Engineer: The target is D-ribose pyranase from Corynebacterium glutamicum.

Target sequence: MKKSGLLNPDLCYAIARLGHTDTWAVADCGLPIPEHVEIIDLALVFGIPTFEQVLNALKPEVVVEGAVIAEGAPERIREMVDTDVEVVTHEELKAQLAECAFVIRTGETTAYANVIFKSGVAF

Starting minibinder: QAKTSNEFWSSFGEDQERRLEAAGVTSESDPRYEEIDQEHEEYWAPKQEEFQARQRAEAEAARRQQ

Here is the predicted structure of the unmutated complex.
């Protein structure tokens, strides 16, 4: 059993496979995800888990070197992103999902609460 | 009608975007957002219950066939 940190096996597997410059996303519950993109579905009920809960659990486990958000993204979400942020239209953010290694679906019901991260290197 | 969770949630989100766009609301900071959000959730709450009930019935049927 892992001592601490992320316990979800599908999520642990997905992050462990990330290569430098791979992209991945943390999404609100309603983001349309292309059929062939891997989904790590954490949505339990409306609002749970929140985007903030999921991102806070991920931060100690990942290295990121860039992020993409939509113009309408909640300010509270933007404040949590500790890397360079590119702001794009929501349609452009949705278009970029096709290239993501995976998308994490949260239970967040707030519109536009999505971030695409670019995987960095720890060394 | 939705067969998967992704289909259900995507339909929920696409309808949310349609409602916000129709009202010209672009972010949650707009004072009109809360009312639109409440109407959207109220519409979808019974649909979520129906979807979950269908999933439970299918699982129950599969268990009894074993």
């Amino acid at each position: 059993m892992k001592k601490s940190g992320l316990l979800n096996p599908d999520l642990c597997y997905a992050i462990a496979r990330l290569g430098h410059t791979d992209t991945w996303a943390v999404a609100d519950c309603g983001l349309p995800i292309p059929e062939h993109v891997e989904i790590i579905d954490l949505a339990l009920v409306f609002g749970i888990p929140t985007f903030e809960q999921v991102l806070n659990a991920l931060k100690p486990e990942v290295v990121v070197e860039g992020a993409v958000i939509a113009e309408g993204a909640p300010e509270r979400i933007r404040e949590m992103v500790d890397t360079d942020v590119e702001v794009v239209t929501h349609e452009e953010l949705k278009a970029q999902l096709a290239e993501c290694a995976f998308v994490i679906r949260t239970g967040e019901t707030t519109a536009y609460a999505n971030v695409i991260f670019k995987s960095g290197v720890a060394f | 009608q939705a067969k998967t969770s992704n289909e259900f949630w995507s339909s929920f989100g696409e309808d949310q975007e349609r409602r916000l766009e129709a009202a010209g609301v672009t972010s949650e900071s707009d004072p009109r957002y809360e009312e639109i959000d409440q109407e959207h959730e109220e519409y979808w709450a019974p649909k979520q219950e129906e979807f979950q009930a269908r999933q439970r019935a299918e699982a129950e049927a599969a268990r009894r066939q074993q």

All structures and binding effects here are computed predictions, not measurements.

What does Q16T+V25Y do to the binder?

Analyst: Predicted affinity decreases sharply. In helix 1, binder Gln16 hydrogen-bonds to the backbone of target Thr109 and rests against Ala111, while binder Val25, in the loop, has no steady partner. The variant cannot be placed reliably, so neither mutation can be singled out. The start remains the template.

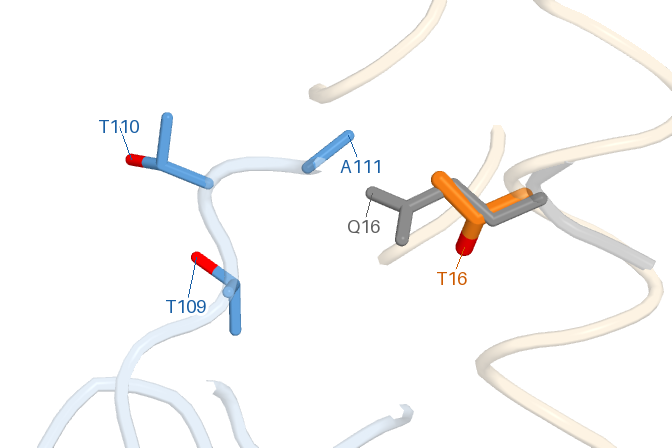
Q16T beside target Thr109, Thr110 and Ala111, with the old side chain gray, the new one orange and target residues blue. In every panel, a dashed line is a polar contact in that particular model; the text counts only contacts that most of the models share.

Engineer: What about E14D+Q48L?

Analyst: It comes out ahead in the prediction and becomes the template. Binder position 14 only grazes target Pro32 either way. Position 48, in helix 2, keeps its contact with target Phe46, and nonpolar leucine plausibly suits that ring better than glutamine, though the trial doesn't separate the mutations.

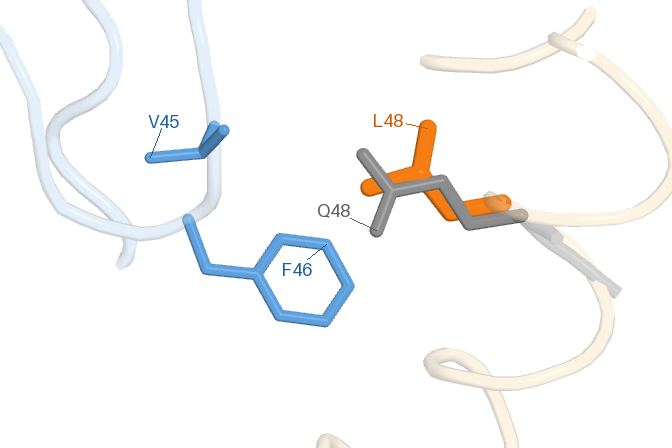
Q48L beside target Val45 and Phe46.

Engineer: How does N6W+T26Y+E28W+A45L fare?

Analyst: It scores far below the template, with no dependable bound structure. Binder Asn6, in helix 1, normally touches target Ile39 and hydrogen-bonds to Arg105 and the Ile33 backbone. The binder's loop residue Glu28 lies against target Pro74, while its Thr26 and Ala45 are peripheral. Bulky replacements may disrupt this fit, but the culprit is unclear.

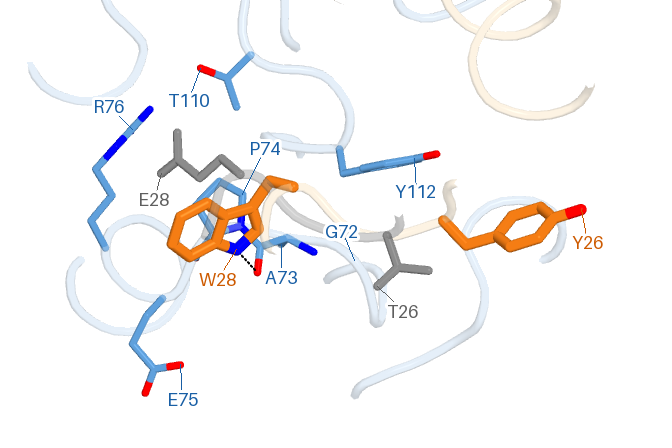
E28W and T26Y near target Gly72, Pro74, Arg76 and Tyr112.

Engineer: And E17D+A45R?

Analyst: The calculation slightly disfavors it. In helix 1, the shorter Asp17 keeps the salt bridge to target Lys94 and avoids the like charge of Glu91, while binder Arg45 reaches target Phe46. However, binder Glu21 now approaches Glu91, and binder Ser10 and Glu41 lose their contacts with target Pro32 and Thr109, respectively. Those costs may outweigh the gains.

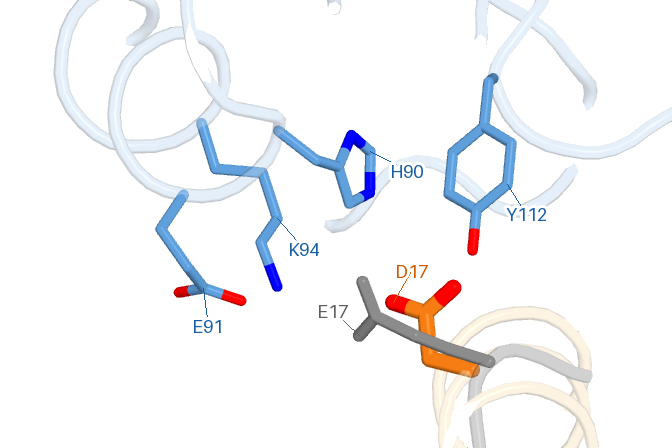
E17D near target His90, Glu91 and Lys94.

Engineer: What happens with S27G?

Analyst: Predicted affinity is essentially unchanged, so the template stays. This loop position skims target Gly72 as serine, and Tyr112 too as glycine. The serine side chain apparently contributes little.

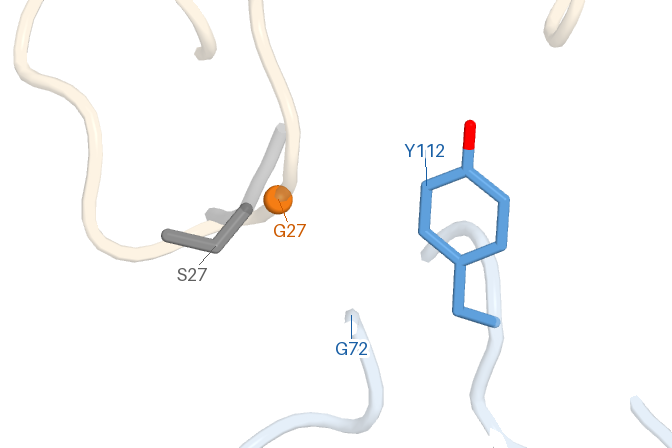
S27G near target Gly72 and Tyr112.

Engineer: What about E17Q+L48V?

Analyst: It is far inferior by the score and has no reliable placement. Neutral Gln17 cannot form a salt bridge with target Lys94, and valine has less reach than leucine toward target Phe46. Either loss could matter.

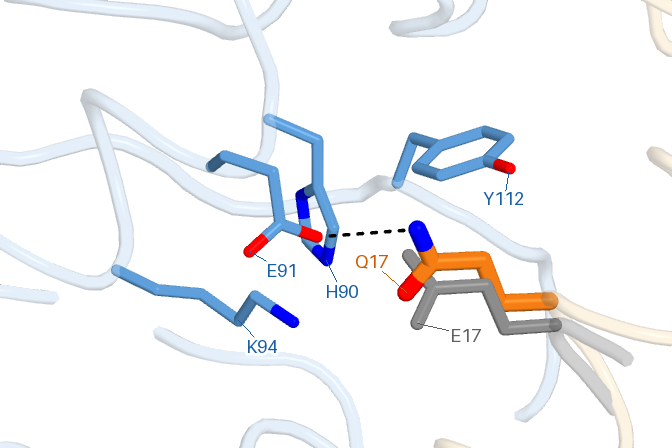
E17Q near target His90, Glu91 and Lys94.

Engineer: How does S27G+D37L+E41V+A45R compare?

Analyst: Predicted affinity increases, and all four mutations enter the template. Along helix 2, Val41 trades a hydrogen bond to target Thr109 for packing against both Thr109 and Phe46. Binder Arg45 also meets that ring, which alanine hardly reached. Binder Leu37 brushes target Thr109 through Ala111, and binder Gly27 has no steady contact. Replacing two acids with nonpolar side chains probably suits this patch, although no single mutation can take the credit.

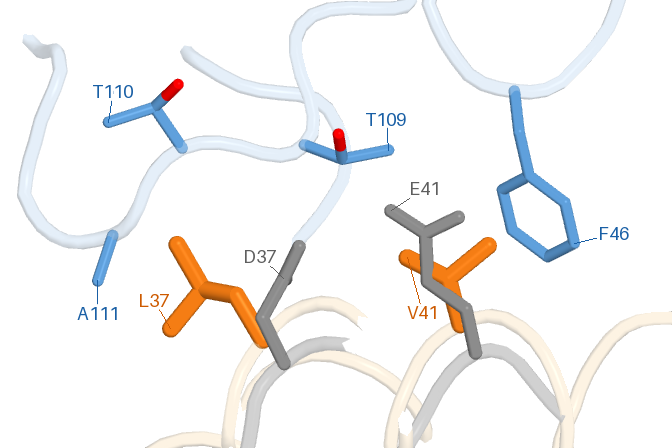
E41V and D37L beside target Phe46, Thr109, Thr110 and Ala111.

Engineer: And E28W alone?

Analyst: It comes out behind in the prediction. Binder Glu28 touches target Pro74 and hydrogen-bonds to the Glu75 backbone. Tryptophan bonds to the target's Ala73 backbone instead and lies against all three residues. The broader contact doesn't explain the decline.

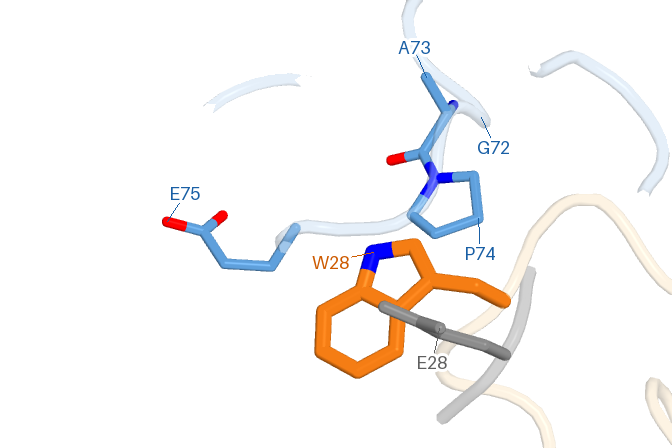
E28W beside target Ala73, Pro74 and Glu75.

Engineer: What does N6M+Q16M+T26N+W44Y give?

Analyst: A large decrease in predicted affinity, with no trustworthy bound structure. Methionine cannot reproduce the side-chain hydrogen bonds from binder Asn6 to target Ile33 and Arg105, or from binder Gln16 to target Thr109. Binder Thr26 and Trp44 make only glancing contacts beforehand. Lost polar anchoring is a possible cause, but the four effects are entangled.

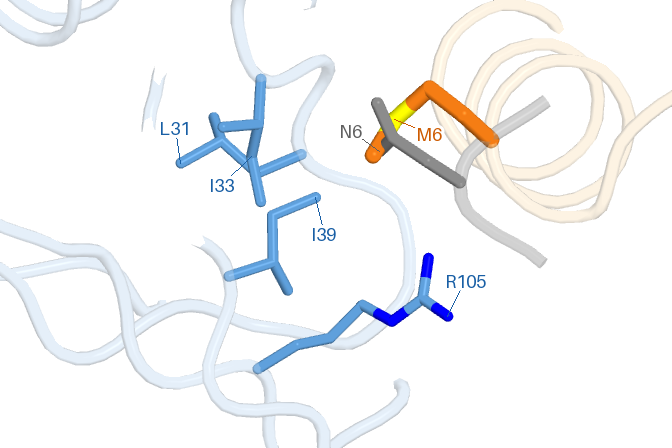
N6M among target Leu31, Ile33, Ile39 and Arg105.

Engineer: How about R45A+L48A?

Analyst: It scores below the template. Binder Ala48 still touches target Phe46, but Ala45 scarcely reaches it. Trimming both helix 2 side chains probably leaves the ring less covered.

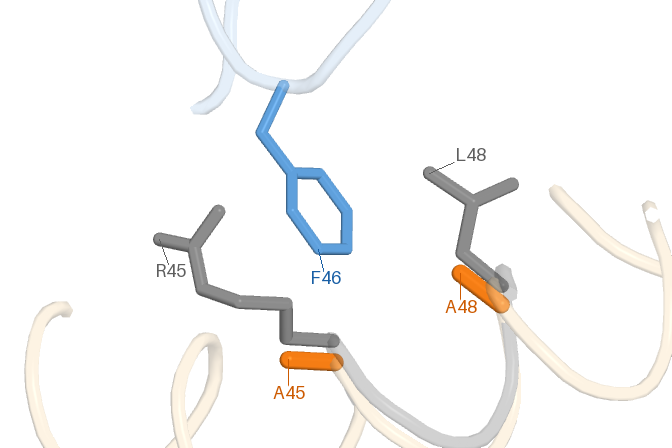
L48A and R45A beside target Phe46.

Engineer: What does Y33F do?

Analyst: It is slightly favored by the calculation and joins the template. In helix 2, Tyr33 touches target Ala111 and hydrogen-bonds to its backbone. Phenylalanine gives up that bond but nestles against target Thr110, Ala111 and Tyr112. Removing the hydroxyl may let the ring settle more snugly.

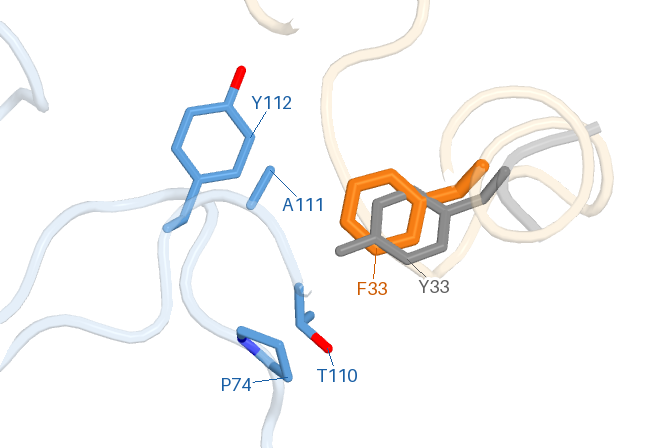
Y33F beside target Thr110, Ala111 and Tyr112.

Engineer: And S5P+W9Y+E21R+E49A?

Analyst: It scores about level, and the template is kept. In helix 1, Tyr9 retains tryptophan's contacts with target Cys29, Ala43 and Arg105 but loses Phe46. Binder position 5 remains marginal, and positions 21 and 49 have no steady partners. Other contacts shift both ways, with binder Phe12 gaining target Gly30 and Thr109, so the effects may cancel.

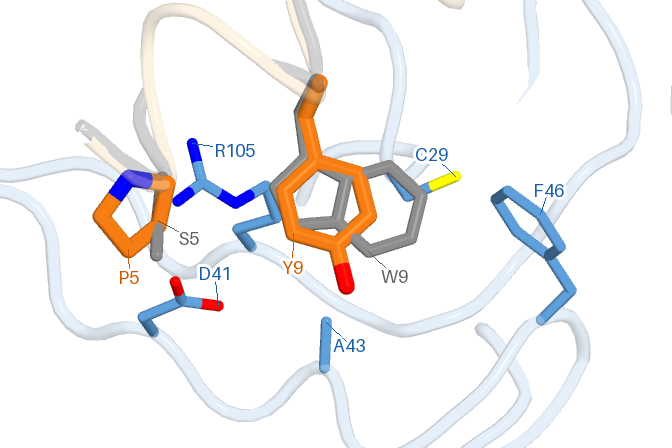
W9Y and S5P near target Cys29, Asp41, Ala43, Phe46 and Arg105.

Engineer: What about Q16L?

Analyst: Predicted affinity holds steady, so Gln16 stays. Leucine loses the hydrogen bond to target Thr109 but still rests on Ala111. That bond seems dispensable here, so its loss alone is a doubtful explanation for the earlier trials containing Q16T or Q16M.

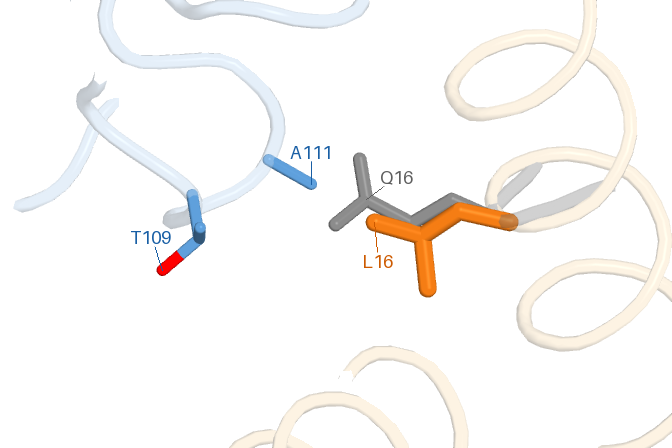
Q16L beside target Thr109 and Ala111.

Engineer: How does E28D fare?

Analyst: It roughly ties with the template in the prediction and isn't carried forward. Aspartate keeps the contact with target Pro74 while losing the bond to the Glu75 backbone, suggesting that this bond adds little.

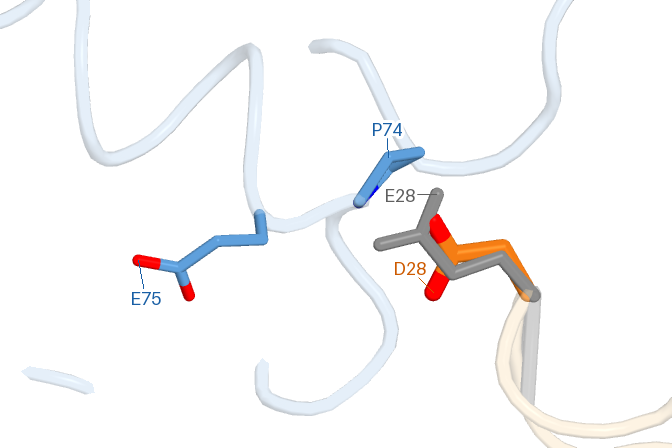
E28D beside target Pro74 and Glu75.

Engineer: Which design is best overall?

Analyst: The one carrying E14D+S27G+Y33F+D37L+E41V+A45R+Q48L. It scores far above the start, and its interface is predicted with confidence.

Final sequence: QAKTSNEFWSSFGDDQERRLEAAGVTGESDPRFEEILQEHVEYWRPKLEEFQARQRAEAEAARRQQ

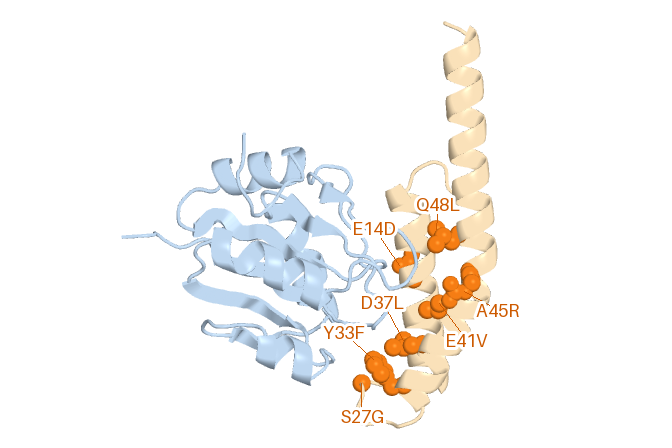
The whole final complex, with the target pale blue, the binder pale orange and side chains that differ from the start as orange spheres.

Engineer: What does this target want from a binder?

Analyst: The predictions favor nonpolar coverage of target Phe46 and the loop from Thr109 to Tyr112. The binder's helix 2 supplies it through Phe33, Leu37, Val41, Trp44, Leu48 and the long side chain of Arg45, though only Phe33 is tested alone.

On helix 1, the favored designs keep aromatic residues at 9 and 12 against target Cys29, and leucine at 20 against target Tyr112. They also keep hydrogen-bonding asparagine at 6 for target Ile33 and Arg105, and an acid at 17 for target Lys94. Binder position 16 accepts glutamine or leucine, and position 28 either acid.

The calculation disfavors tryptophan at 28 and shrinking 45 and 48 together. Replacing binder Asn6 or neutralizing Glu17 also looks risky, although that evidence comes entirely from combined mutations.